The starting design is an antibody Fv modelled against the toxin component of a bacterial toxin-antitoxin system. All structures and outcomes described here come from computation, and none has been measured in the laboratory.

Target: MEFEFDSNKSAINKTKHGIDFIEAQKLWTDVNRIEISARTEDEARFLVIAKIADKHWSGVITYRNDKIRIISVRRSRNEEVKIYES

Starting design: VH: QVQLVQSGGEVKKPGASVKVSCKASGYRIIIHEMSWVRQAPGQGLEWMGWIHGFFGEIKYAQKVQGRVSMTIDTHTSTANMELRSLRSDDTAVYYCAKAEPFRVGGGAYITIGVWGQGTTVTVSS VL: DVVMTQSPLSLPVTLGQPASISCRSSQSLVDSQGNNVLSWFQQRPGQSPRRLIYKASNRDSGVPDRFSGSGSGTDFTLKISRVEAEDVGVYYCMQNLRARYTFGGGTKVEIK

Binder residues are marked HC (heavy chain) or LC (light chain), and unmarked residues belong to the target. Numbering runs sequentially along each chain.

The first two HC loops lie along the strand from Ile36 to Ala38, where HC Phe54 also reaches Leu47 and the helix bearing Glu80 and Ile83. The third HC loop covers Phe46 and Tyr63, while the LC meets Arg39, Asp42 and Glu43. Each trial modifies the running best, initially this design, and is compared with it.

Trial 1. HC Arg28 hydrogen-bonds to the backbone of Ile83 and Ser86, and HC Gly106 makes a backbone hydrogen bond with Asn65. What follows from HC R28P with HC G106P?

Prediction: The pair is expected to hurt and is dropped. HC Pro106 rests against Tyr63 and Asp66, but HC Pro28 finds no lasting contact. Both positions lose their hydrogen bonds, plausibly because proline has neither a polar side chain nor a backbone NH.

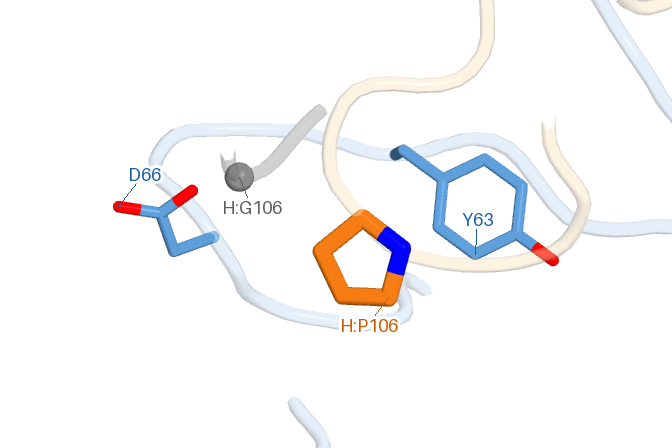
HC G106P near Tyr63 and Asp66, with the old binder laid onto the new pose; in close-ups, old side chains are gray, new ones orange and target residues blue. Each close-up shows one of several predicted models, with close polar atoms joined by dashes; the text goes by what most predictions agree on, which may be fewer bonds.

Trial 2. HC Ile31 touches Ile36 and hydrogen-bonds through its backbone to Ser37, while HC Gly53 has no stable contact. How do HC I31L and HC G53P fare?

Prediction: Predicted affinity rises, and both enter the running best. HC Leu31 spans Ile34 and Ile36, perhaps covering this hydrophobic patch better. HC Pro53 stays off the target but may stiffen its loop.

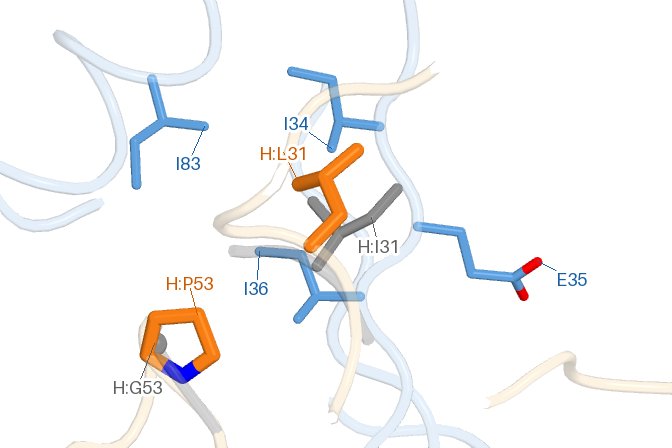
HC I31L and HC G53P with Ile34, Glu35, Ile36 and Ile83.

Trial 3. HC Leu31 now lies on those isoleucines, and LC Tyr101 leans on Arg39 and hydrogen-bonds to it. What about HC L31S with LC Y101F?

Prediction: Predicted affinity falls sharply, so neither is kept. HC Ser31 gains backbone bonds to Ser37 but leaves Ile34. LC Phe101 still touches Arg39, without a hydroxyl to bond to it. Either loss could contribute.

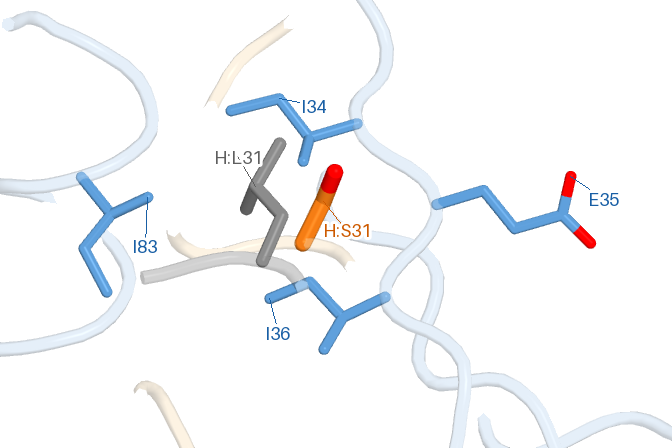
HC L31S beside Ile34, Glu35, Ile36 and Ile83.

Trial 4. HC Arg28 holds Ile83 and Ser86, and HC Phe55 covers Ile36 and Ala38. What do HC R28Q and HC F55I do?

Prediction: They are predicted to be very damaging and are discarded. HC Gln28 only grazes Ser86, and HC Ile55 retains just Ala38. The smaller side chains probably lack the necessary reach.

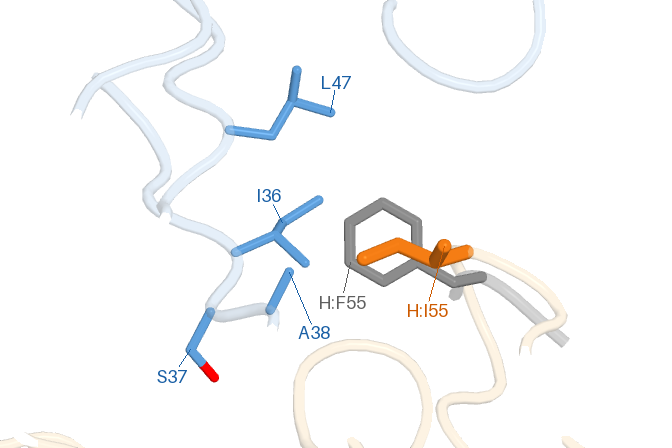
HC F55I near Ile36, Ser37, Ala38 and Leu47.

Trial 5. HC Phe54 sits among Ile36, Leu47, Glu80 and Ile83, whereas HC Ala99 makes no regular contact. What is the effect of HC F54Y plus HC A99E?

Prediction: This pair is expected to enhance affinity and is carried forward. HC Tyr54 preserves the ring's packing and adds hydrogen bonds to Glu79 and Glu80. Tyrosine seems suited to a hydrophobic site with an acidic rim, though HC Glu99, without a stable contact here, may share the credit.

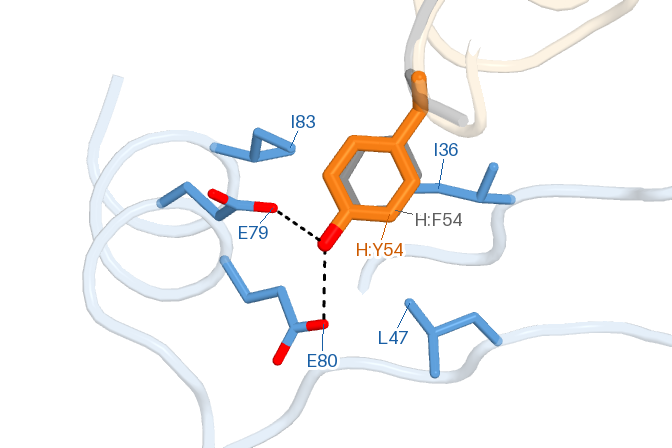
HC F54Y among Ile36, Leu47, Glu79, Glu80 and Ile83.

Trial 6. HC Gly106 bonds backbone to backbone with Asn65, and LC Tyr101 rests on Arg39. How does the design respond to HC G106T and LC Y101T?

Prediction: The substitutions are predicted to be tolerated, with little net change, and the running best stands. HC Thr106 keeps the backbone bond, while LC Thr101 scarcely reaches Arg39. Neither original side chain appears indispensable here, unless opposing effects cancel.

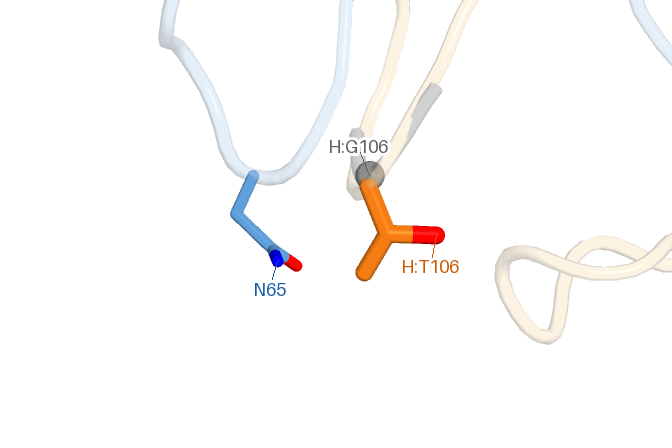
HC G106T next to Asn65.

Trial 7. HC Glu33 hydrogen-bonds to the backbone of Arg39, and HC Gly107 brushes Tyr63. What happens with HC E33D and HC G107R?

Prediction: A large drop in affinity is expected, and both are set aside. HC Asp33 forms a salt bridge with Arg39, as HC Arg107 does with Glu43. However, the new arginine also presses against positively charged Arg64, and packing on Ser37, Ala38 and Phe46 thins. These costs may outweigh the bridges.

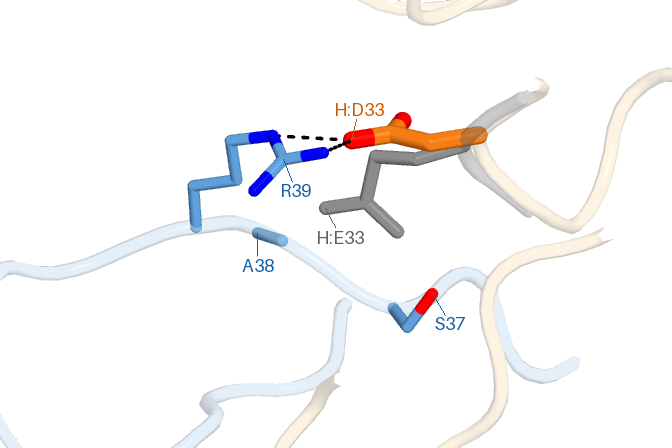
HC E33D with Ser37, Ala38 and Arg39.

Trial 8. HC Ile30 touches Ile83, and the backbone of HC Leu31 pairs with Ser37. Where do HC I30V and HC L31P lead?

Prediction: The pair is predicted to be severely damaging and is not retained. The complex cannot be placed reliably, so its contacts are unknown. Proline might disrupt the backbone pairing, but that is conjecture.

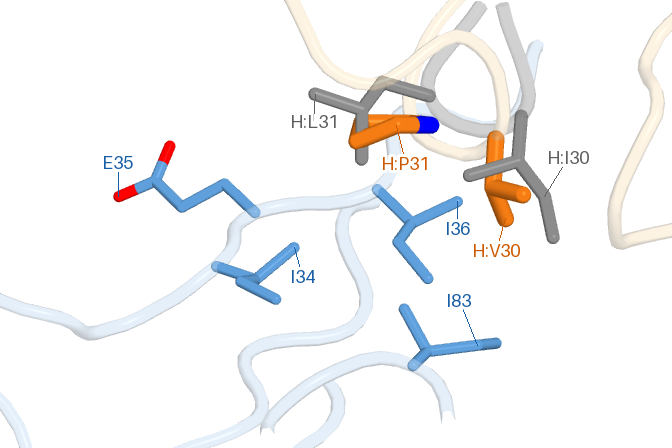
HC L31P and HC I30V with Ile34, Glu35, Ile36 and Ile83.

Trial 9. HC Leu31 pairs with Ser37, while HC Ala108 lies on Phe46 and Tyr63, bonding to the latter's backbone. What comes of HC L31F with HC A108E?

Prediction: Modelled affinity falls steeply, leaving the running best unchanged. HC Phe31 reaches Ile34 and Ile36, but its backbone pairing with Ser37 is reduced. HC Glu108 loses the bond to Tyr63 and puts a charge against Ala44, Phe46 and Tyr63, a largely nonpolar surface that probably accommodates it poorly.

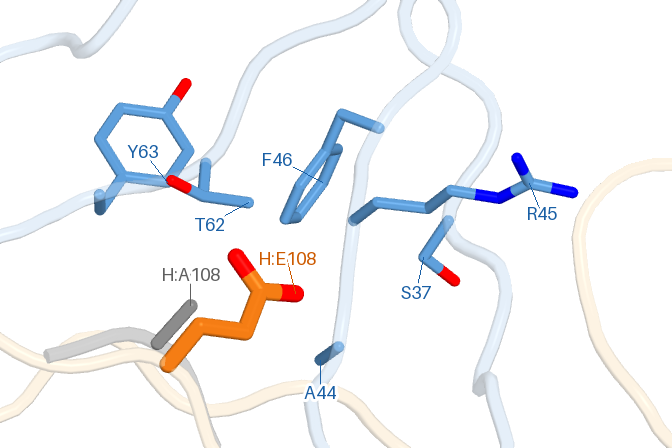
HC A108E amid Ser37, Ala44, Arg45, Phe46, Thr62 and Tyr63.

Trial 10. With HC Leu31 still bonded to Ser37, what does HC L31Y do alone?

Prediction: It is expected to reduce affinity and is dropped. HC Tyr31 keeps the backbone bonds and touches Ile34, while HC Arg103 leaves Phe46. The bulky ring may shift the fit, though the contacts give no clear cause.

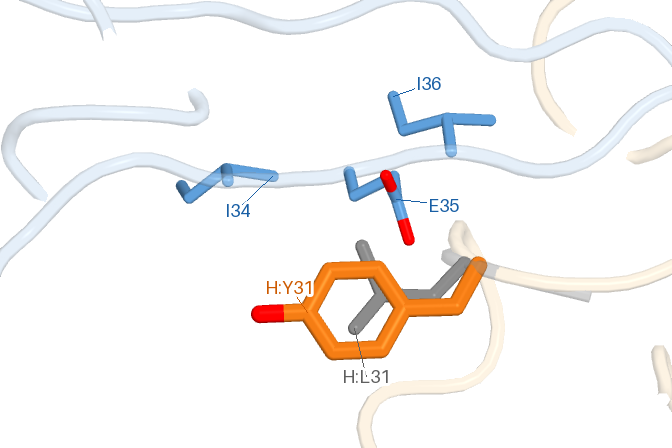
HC L31Y alongside Ile34, Glu35 and Ile36.

Trial 11. HC L31I returns that same Ser37 partner to its starting residue. What is the result?

Prediction: Predicted affinity falls a long way, so leucine stays. HC Ile31 keeps the bonds and touches Ile36, but HC His52 stops packing on Ala38 and HC Ile110 on Ser37. Branching close to the backbone may alter how the loop seats. This isolates a preference for leucine over isoleucine in the present background.

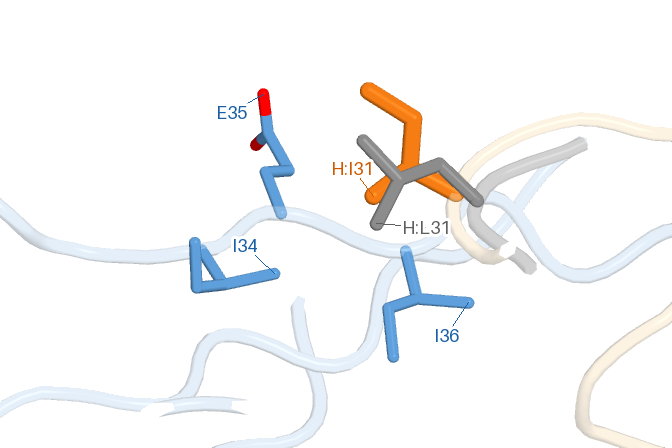
HC L31I against Ile34, Glu35 and Ile36.

Trial 12. HC Phe102 has no persistent target contact, and LC Ala99 just skims Glu41. How do HC F102L and LC A99S perform?

Prediction: They are predicted to be advantageous, and both join the running best. Neither new residue consistently touches the target, and HC Arg103 loses its hold on Glu35 and Phe46. The contacts do not explain the gain.

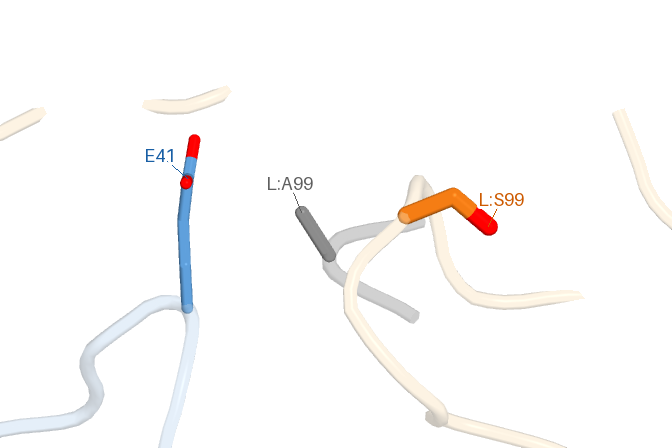
LC A99S near Glu41.

Trial 13. HC Tyr54 fills the site between Ile36, Leu47 and the helix, bonding to Glu80, while HC Gly107 grazes Tyr63. What follows from HC Y54E and HC G107R?

Prediction: The pair is expected to hurt badly and is discarded. HC Arg107 forms salt bridges with Asp42 and Glu43, but HC Glu54 retains only Ile36. Losing the ring and bringing a negative charge near Glu79 and Glu80 are both plausible penalties.

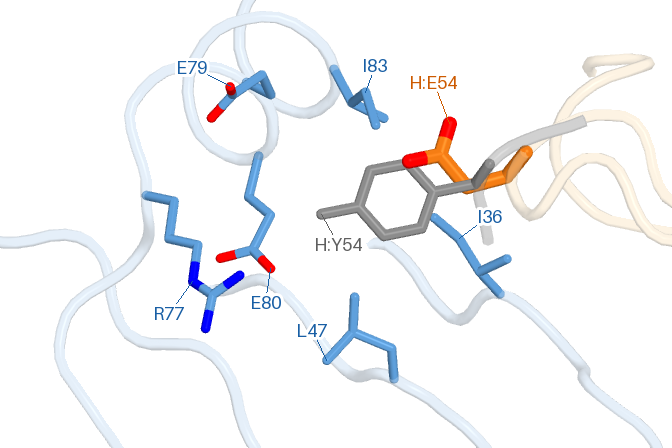
HC Y54E with Ile36, Leu47, Arg77, Glu79, Glu80 and Ile83.

Trial 14. HC Ala108 nestles against Phe46 and Tyr63, and LC Arg98 lightly touches Arg39 and Glu41. What about HC A108N with LC R98E?

Prediction: Affinity is expected to fall greatly, and neither is adopted. HC Asn108 hydrogen-bonds to Thr62 and the Tyr63 backbone but leaves Phe46, while LC Glu98 only brushes Arg39. As in trial 9, a larger polar residue may suit the aromatic patch poorly, although neither trial isolates it.

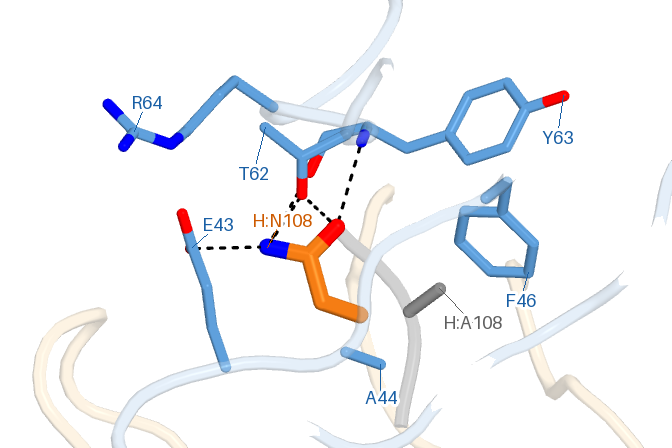
HC A108N among Glu43, Ala44, Phe46, Thr62, Tyr63 and Arg64.

Trial 15. HC Leu31 contacts Ile36 and Ser37, and HC Tyr54 bridges Leu47 and the helix. What happens with HC L31I plus HC Y54L?

Prediction: The combination is predicted to be strongly damaging and is set aside. HC Ile31 loses Ile36, and HC Leu54 gives up Leu47 and Glu80. Leucine may fill the ring's site incompletely, but HC L31I was already costly alone and could account for the drop.

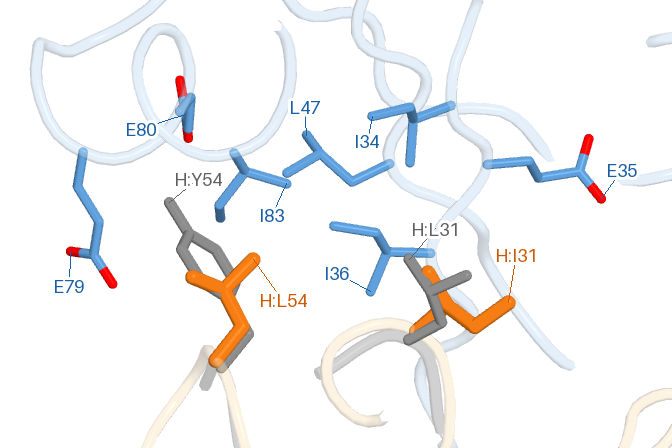
HC Y54L and HC L31I with Ile34, Glu35, Ile36, Leu47, Glu79, Glu80 and Ile83.

Trial 16. HC His32 hydrogen-bonds to Ser37, and HC Tyr54 to Glu80 while packing on Leu47. How do HC H32I and HC Y54R fare?

Prediction: Predicted affinity falls heavily, so the running best remains. HC Ile32 touches Ser37 without bonding to it. HC Arg54 forms salt bridges with Glu79 and Glu80 but misses Leu47. Matching the rim's charge apparently cannot offset the combined losses.

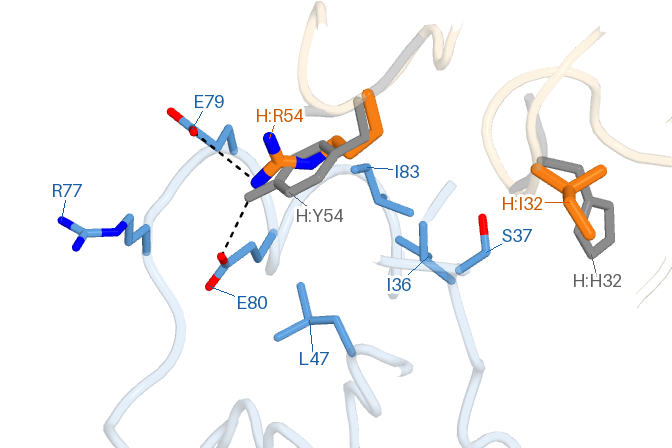
HC Y54R and HC H32I with Ile36, Ser37, Leu47, Arg77, Glu79, Glu80 and Ile83.

Trial 17. HC Glu57 makes only glancing contact with Arg39. What does HC E57K do?

Prediction: It is expected to help and enters the running best. HC Lys57 has no settled contact itself, but HC Lys59 gains a salt bridge with Glu41, and HC Glu33 packs on Ala38 and Arg39. The charge reversal may free HC Lys59 or better complement the nearby acidic loop.

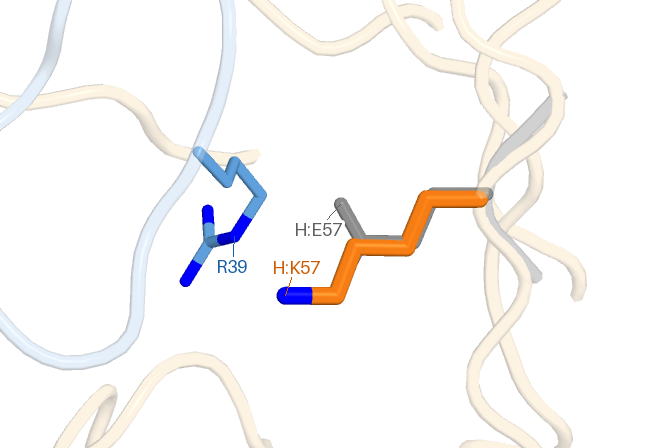
HC E57K near Arg39.

Trial 18. HC Leu31 pairs with Ser37, and HC His52 bonds to the Ser37 backbone while touching Ala38. What results from HC L31N with HC H52L?

Prediction: The pair is expected to reduce affinity and is dropped. HC Asn31 keeps the backbone pairing, but HC Leu52 merely packs on Ser37 and Ala38, and HC His32 also loses its bond to Ser37. Weaker polar anchoring of this strand is a likely contributor.

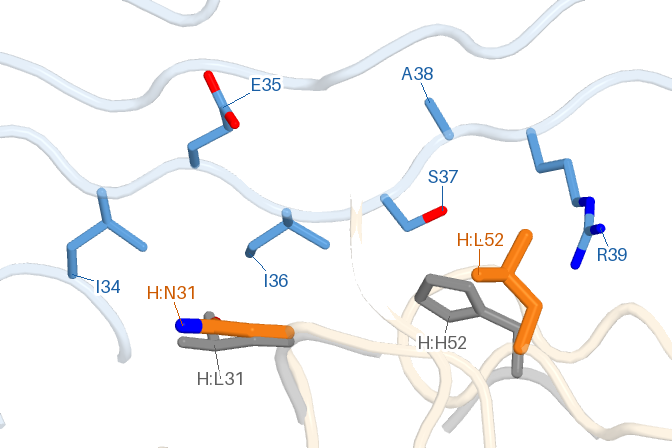
HC L31N and HC H52L along Ile34, Glu35, Ile36, Ser37, Ala38 and Arg39.

The overall best comes from trial 17 and carries HC I31L, G53P, F54Y, E57K, A99E and F102L, plus LC A99S. It is predicted to bind far better than the start, with a confidently modelled interface.

Final design: VH: QVQLVQSGGEVKKPGASVKVSCKASGYRIILHEMSWVRQAPGQGLEWMGWIHPYFGKIKYAQKVQGRVSMTIDTHTSTANMELRSLRSDDTAVYYCAKEEPLRVGGGAYITIGVWGQGTTVTVSS VL: DVVMTQSPLSLPVTLGQPASISCRSSQSLVDSQGNNVLSWFQQRPGQSPRRLIYKASNRDSGVPDRFSGSGSGTDFTLKISRVEAEDVGVYYCMQNLRSRYTFGGGTKVEIK

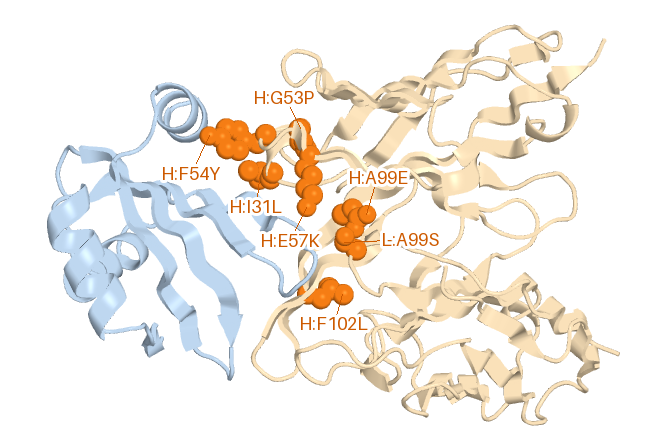
The whole final complex, with the target pale blue, the binder pale orange and side chains that differ from the start as orange spheres.

The predictions favor a binder that grips the strand around Ser37, using the backbone of HC Leu31 and hydrogen bonds from HC His32 and HC His52. They favor an aromatic ring with a polar tip, HC Tyr54, between Ile36, Leu47 and the acidic helix, supported by HC Phe55 on Ala38 and Leu47 and the long HC Arg28 at Ile83 and Ser86. Small, nonpolar HC Ala108 appears to suit Phe46 and Tyr63. In the final model, Arg39 pairs with acidic HC Glu99, and Glu41 with HC Lys59 and LC Ser99, while lysine is preferred to glutamate at HC position 57.

The predictions argue against isoleucine or tyrosine at HC position 31. Less certainly, because the substitutions came in pairs, they disfavor prolines at hydrogen-bonding positions, loss of the ring at HC position 54, arginine at HC position 107 and larger polar residues at HC position 108. New salt bridges alone do not ensure higher predicted affinity, especially when close packing is lost.